The target was a nitroreductase family deazaflavin-dependent oxidoreductase from a Chloroflexota bacterium.

Target sequence: MDEIGLSLAGDGRVALLTTSGSRTGQPRTTAVGFVEEPDGSILVAATDPEAAWARNLDADPACEVEIGGRRFEATADRLGSVDHARAVHELILRYGTPSEGLGRGPSFRLEPIGEND

Starting minibinder sequence: MKRKLTKKQKERIEKSWEEVKKKFDKSVKEKNLTPAQIDNQEYVLRKIFKYLFEGDFDIAKKFWEYIKKIGLYNDEEIEYFLDKFLEEMYND

The predicted pose of the binder on its target:
Amino acid sequence: MDEIGLSLAGDGRVALLTTSGSRTGQPRTTAVGFVEEPDGSILVAATDPEAAWARNLDADPACEVEIGGRRFEATADRLGSVDHARAVHELILRYGTPSEGLGRGPSFRLEPIGEND
Amino acid sequence: MKRKLTKKQKERIEKSWEEVKKKFDKSVKEKNLTPAQIDNQEYVLRKIFKYLFEGDFDIAKKFWEYIKKIGLYNDEEIEYFLDKFLEEMYND
Repeated sequence: MDEIGLSLAGDGRVALLTTSGSRTGQPRTTAVGFVEEPDGSILVAATDPEAAWARNLDADPACEVEIGGRRFEATADRLGSVDHARAVHELILRYGTPSEGLGRGPSFRLEPIGEND
Repeated sequence: MKRKLTKKQKERIEKSWEEVKKKFDKSVKEKNLTPAQIDNQEYVLRKIFKYLFEGDFDIAKKFWEYIKKIGLYNDEEIEYFLDKFLEEMYND
């Protein structure tokens, strides 16, 4: 994990998303932009259609999320076209217009299973 | 990797910070940035200059490249300015 990504996550600017590697089963952590919904779930989107974390979630939806001081287990639901468009819009409202990739990769809703401290 | 800053380096960093703040204020107004966008972009700029004032030029450059990679910043004028300035300070 990149030390810069850890710092950003600690400041609540990105989420640390830990997925199970689709080929290895080993945990893999990456930093992703996020938007939190009122129910506590979060929306994430890949800028790259081939993003490893997105493939991992398709293979195994169980994941762990860390934002600031809050850490929790979640299950991922891949978003359909309408919810995908909304998620991308919300991410743009938070982070600004992205590089040319956002919206072309998949998006997910990460629903908390339980709360970790 | 931390460098001890000369008086001239401190002055260059201060001058560049003032110039970046002016460009940022203009961008906020011209692009109608949302409050979240303003907060995130100001955070990025302040973090870069914190590293520069601490003499961590390599870290400042790596941080900026990471921010661009993950899309936390996208203002063409500010990107051009920072790309040039960070390269100058890194090679100085």

Every structure and effect described here was predicted, and none rests on a binding measurement.

## Variant 1: D39W

D39W was strongly disfavored by the calculation, and the starting design remained the parent. D39, in the binder's second helix, had formed a salt bridge with target R13. With tryptophan there, no reliable binding pose emerged. A bulky, uncharged ring cannot pair with arginine as a carboxylate does, which probably contributed.

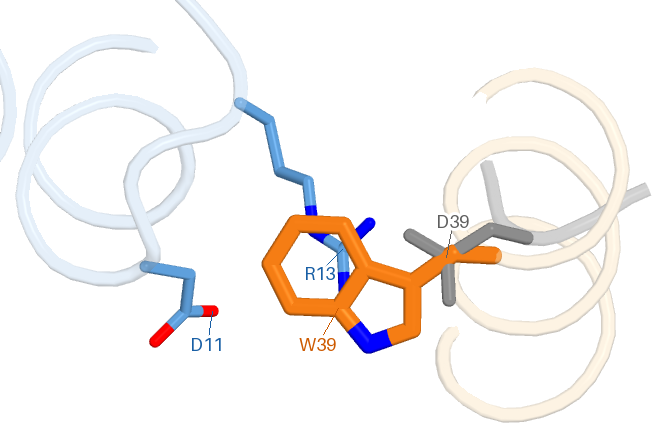
D39W beside target D11 and R13, with the old side chain in gray, the new one in orange and target residues in blue. The close-ups each come from a single predicted structure, whose polar contacts are dashed; only those that persist from model to model count as bonds in the text.

## Variant 2: K62Y

K62Y was far inferior by the score and was dropped. K62, in the binder's third helix, had only grazed target I4, yet the variant could not be placed on the target with confidence. So light a contact did not explain so large an effect.

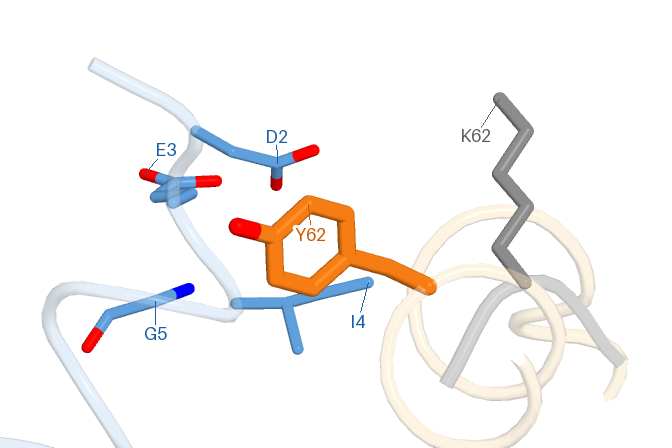
K62Y laid onto the parent's pose, near target D2, E3, I4 and G5.

## Variant 3: Y43L

Y43L was expected to be a much weaker binder and was not kept. From the binder's second helix, Y43 had rested against target L8, D11 and R13 and hydrogen-bonded to D11. The variant had no dependable pose. Leucine is hydrophobic but lacks the broad ring and the hydroxyl, and either may have mattered.

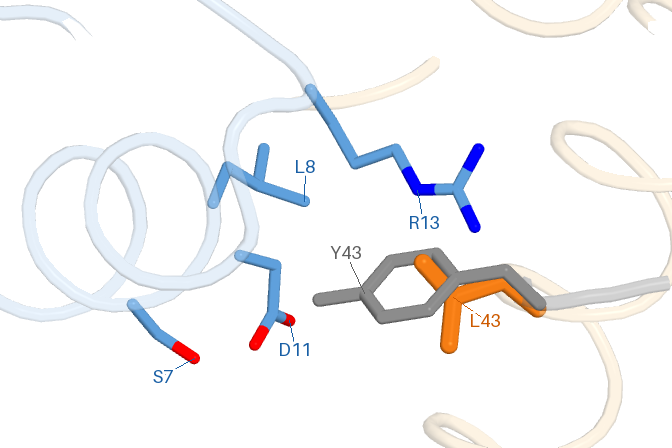
Y43L with target S7, L8, D11 and R13.

## Variant 4: N74L

N74L left the score essentially unchanged, so the parent stayed. N74, in a binder loop, had lain against target T97 and hydrogen-bonded to its backbone. Leucine made no lasting contact, but binder Y73 came to rest on target P98, perhaps offsetting the loss.

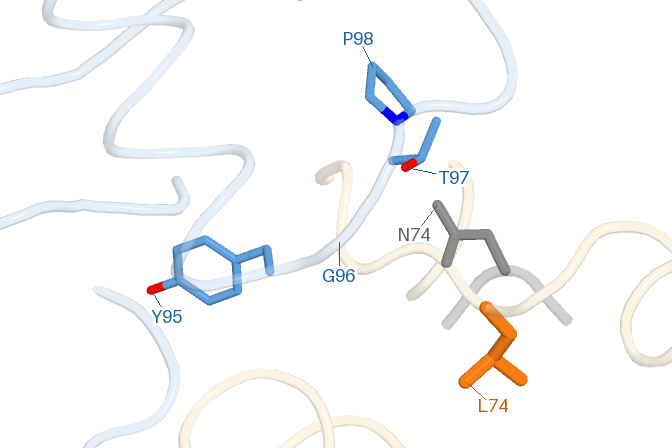
N74L next to target Y95, G96, T97 and P98.

## Variant 5: A36Y+Y66H

A36Y+Y66H was predicted to destabilize the complex greatly and was discarded. A36, in the binder's second helix, had touched target R94, while Y66, in the third, had covered target D2, I4, G5 and L8. The variant's placement was uncertain, and this comparison could not separate the effects of enlarging one side chain and shrinking the other.

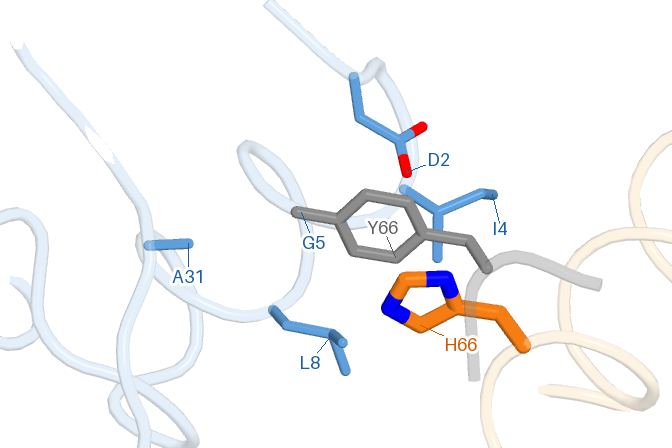
The Y66H substitution with target D2, I4, G5, L8 and A31.

## Variant 6: Y43S

The calculation strongly disfavored Y43S, and the parent was retained. As with leucine, no trustworthy pose replaced the one in which binder Y43 met target L8, D11 and R13. Serine keeps a hydroxyl but has far less reach. Together, the two variants suggested that the site needed tyrosine's large ring, possibly along with the hydroxyl at its tip.

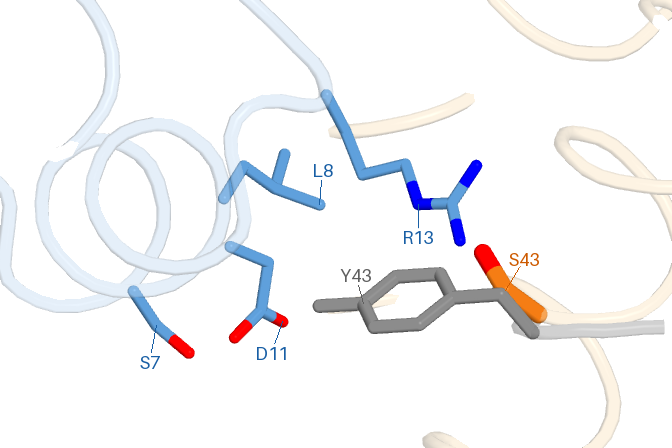
Y43S with target S7, L8, D11 and R13.

## Variant 7: T34R+K62Y

T34R+K62Y scored as far inferior and was set aside. T34, in the loop before the binder's second helix, had hydrogen-bonded to the backbone of target L93, and binder K62 had brushed target I4. Again the pose was unresolved. Because K62Y had done the same alone, the result said little about arginine at position 34.

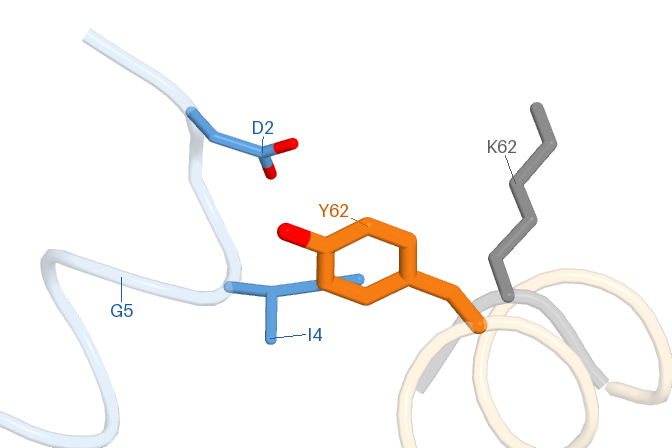
The K62Y substitution laid onto the parent's pose, near target D2, I4 and G5.

## Variant 8: I59K

I59K was favored by the calculation and became the parent. I59, in the binder's third helix, had made no persistent contact, whereas lysine just reached target E3. A positive charge plausibly suited this acidic end of the target, although the contact was marginal.

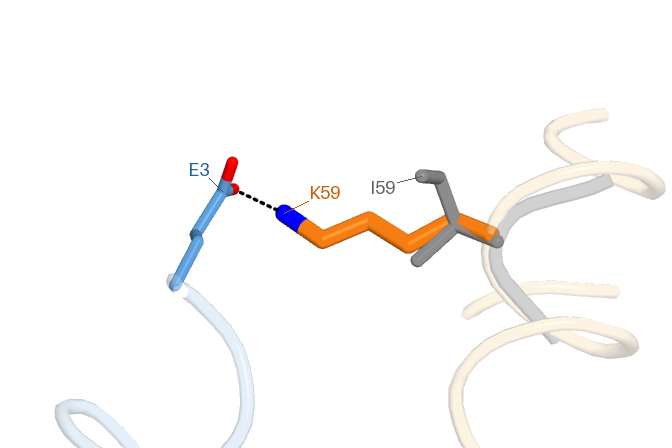
I59K near target E3.

## Variant 9: N74L

On the new parent, N74L was inferior by the score and was not adopted. Binder N74 had hydrogen-bonded to the backbone of target T97 and lain against both T97 and P98. Leucine held none of these contacts, and this time no compensating one appeared, which may explain why a previously neutral substitution now carried a cost.

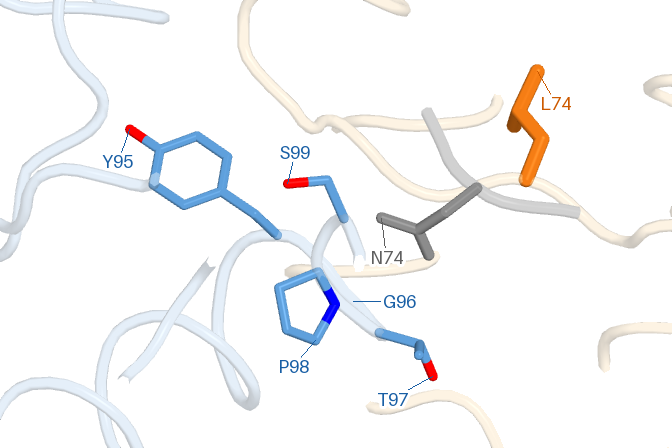
N74L along the target stretch from Y95 to S99.

## Variant 10: N40D+Y66K

N40D+Y66K was expected to be a weaker binder, so the parent stood. N40, in the binder's second helix, had hydrogen-bonded to target R13 and the backbone of R94; aspartate formed salt bridges with both arginines instead. Binder K66 paired with target D2 and still touched I4, but lacked tyrosine's contacts with G5 and L8. Binder N74 also lost its hydrogen bond to target T97. The new charge pairs apparently did not repay these losses, though neither substitution could be singled out.

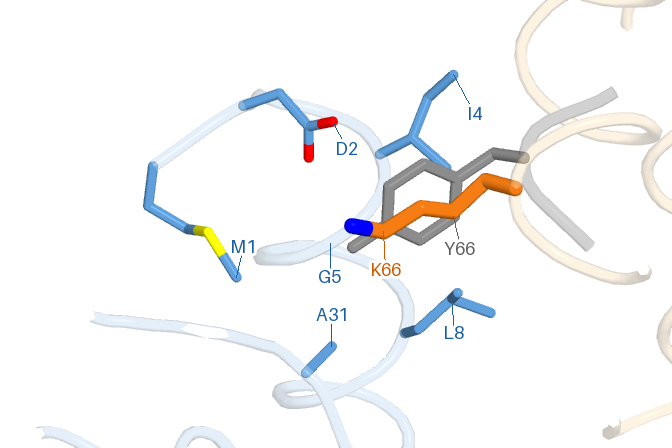
The Y66K substitution with target M1, D2, I4, G5, L8 and A31.

## Variant 11: A36Y+N40D

A36Y+N40D was predicted to destabilize the complex and was rejected. Binder Y36 kept alanine's contact with target R94, reached V35 and hydrogen-bonded to the backbone of target E36. Binder D40 again traded hydrogen bonds for salt bridges with target R13 and R94. Meanwhile, binder Q37 lost its hydrogen bond to the target I92 backbone and its contact with G96, and binder F63 left target I4. Local gains seemed to come at the expense of fit elsewhere, with the cause unresolved between the substitutions.

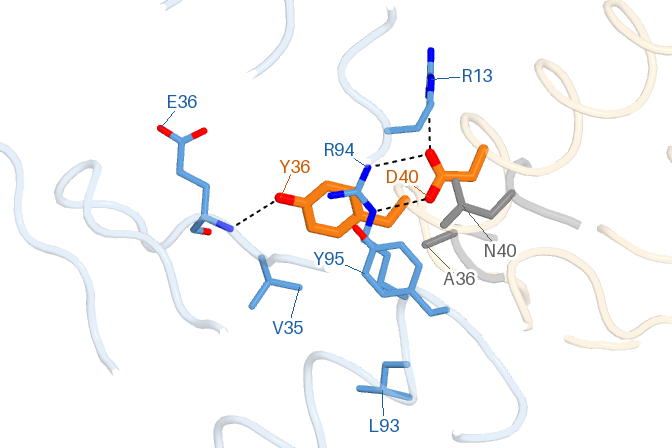
A36Y+N40D among target R13, V35, E36, L93, R94 and Y95.

## Variant 12: Q41K

Q41K was superior by the score and was carried forward with I59K. Neither glutamine nor lysine at this position in the binder's second helix held a contact with the target, so the effect was presumably indirect. Binder N40 shifted its hydrogen bonding from target R13 and R94 to the Y95 backbone. The backbone of binder K68 gained a hydrogen bond to target S99, and binder N74 now bonded to target T97 backbone to backbone.

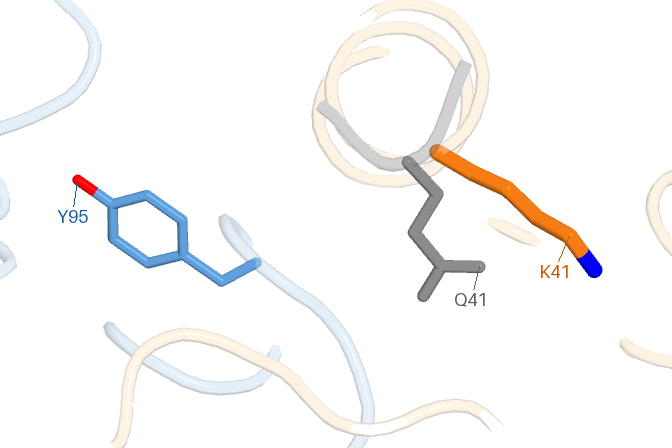
Q41K with target Y95.

## Variant 13: Y66H

Y66H alone was disfavored by the calculation and was not retained. In the binder's third helix, histidine hydrogen-bonded to target D2 and still met I4, but gave up G5 and L8, just as lysine had. Tyrosine's broad coverage of this target helix appeared to be worth more than a polar contact with D2.

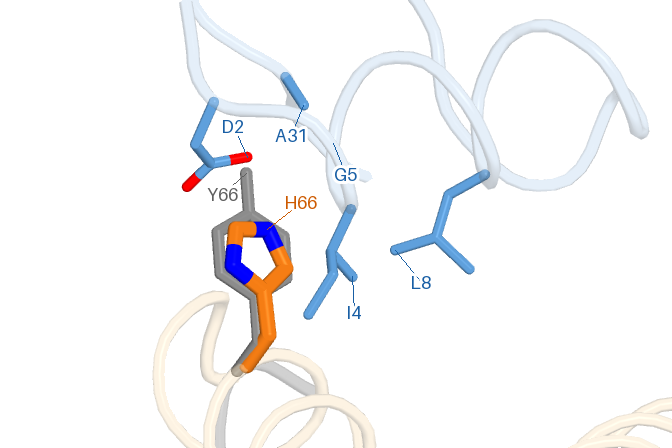
Y66H with target D2, I4, G5, L8 and A31.

## Variant 14: F63Y+K68D

F63Y+K68D, both in the binder's third helix, was expected to be a much weaker binder and was abandoned. Y63 contacted target I4 and L8 as phenylalanine had, while D68 lacked the backbone hydrogen bond from K68 to target S99. Binder N40 returned from target Y95 to R13 and R94, and binder N74 gained a hydrogen bond to the target P98 backbone. A hydroxyl on a hydrophobic patch or the charge reversal could have been costly, but the contacts did not clearly account for the size of the drop.

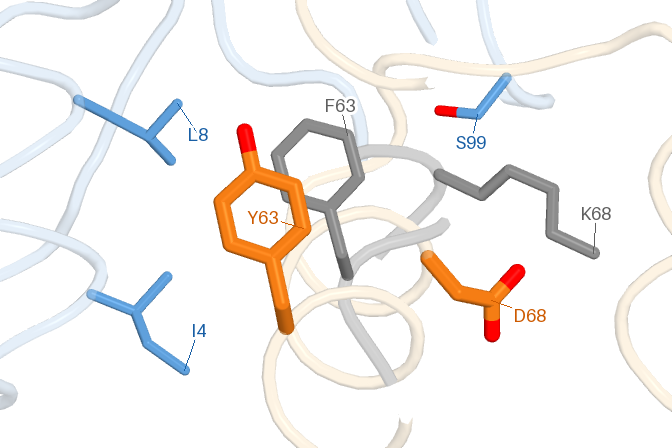
F63Y+K68D with target I4, L8 and S99.

## Variant 15: K15E+N74D

K15E+N74D was predicted to stabilize the complex and became the parent, retaining Q41K and I59K. Position 15, in the binder's first helix, had no sustained target contact before or after. In the binder loop, D74 preserved the backbone-to-backbone hydrogen bond with target T97 and added contact with S99. A small polar side chain may have suited this target loop better than leucine, but the gain could not be assigned to either substitution.

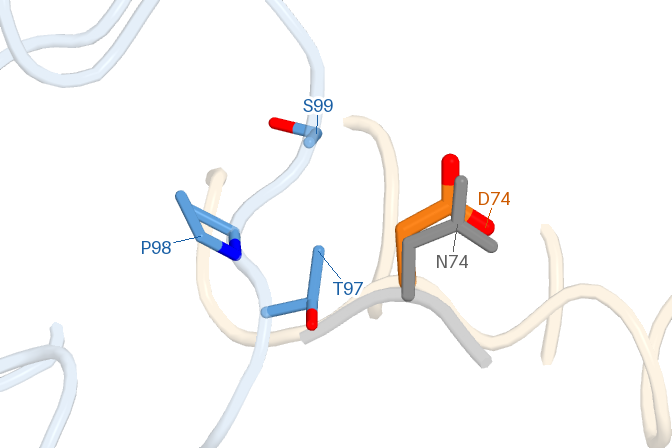
The N74D substitution beside target T97, P98 and S99.

## Variant 16: I70L

The calculation favored I70L, and it joined the parent's substitutions. Near the end of the binder's third helix, I70 had only skimmed target L8, V14 and A31. Leucine settled against A31, on a target strand, and its backbone hydrogen-bonded to target T47. Binder G71 took over from K68 in bonding to target S99, and binder L72 moved from target V14 to G33. Moving the side-chain branch farther from the backbone probably let the helix end and following loop sit closer.

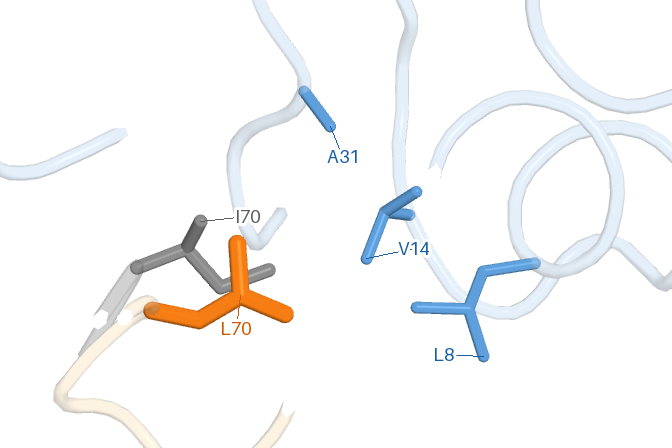
I70L with target L8, V14 and A31.

## The resulting design

The best design carried K15E+Q41K+I59K+I70L+N74D. It was far superior to the start by the score, and its interface was predicted with confidence.

Final sequence: MKRKLTKKQKERIEESWEEVKKKFDKSVKEKNLTPAQIDNKEYVLRKIFKYLFEGDFDKAKKFWEYIKKLGLYDDEEIEYFLDKFLEEMYND

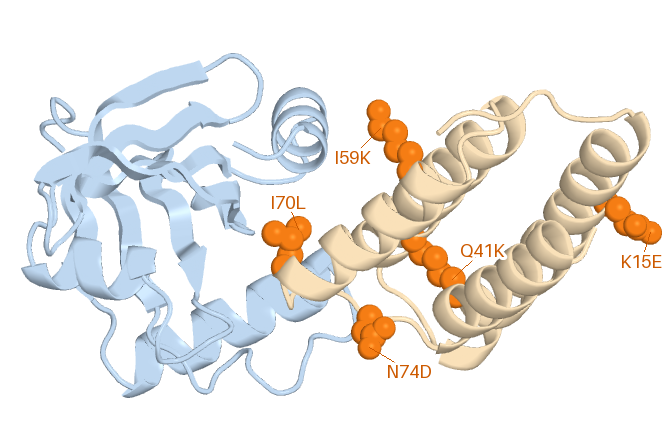
The final complex, with the target in pale blue, the binder in pale orange and side chains that differ from the start as orange spheres.

## What the predictions favored

Against the target's N-terminal helix, the predictions favored large binder side chains: Y43 over L8 and D11, Y66 across D2, I4, G5 and L8, and hydrophobic F63 and I67 on L8. Complementary charges bordered this patch, with binder D39, K47 and K59 forming salt bridges to target R13, D11 and E3, respectively, in the final model.

Along target I92 to S99, binder T34, Q37, N40, G71 and D74 hydrogen-bonded to the target backbone, suggesting a preference for compact or polar residues there. Binder A36, L72 and Y73 added packing on the same stretch, while L70 fitted against target A31. Lysine was preferred at binder position 41 despite making no direct contact.

The predictions argued against replacing binder Y43 or Y66 with smaller or nonaromatic residues, and against tryptophan at 39 or tyrosine at 62. Leucine at 74 was neutral at best. T34R, A36Y, N40D, Y66K, F63Y and K68D were disfavored only in combinations, so their individual effects remained open. New salt bridges did not guarantee a better predicted complex when existing packing and backbone hydrogen bonds were lost.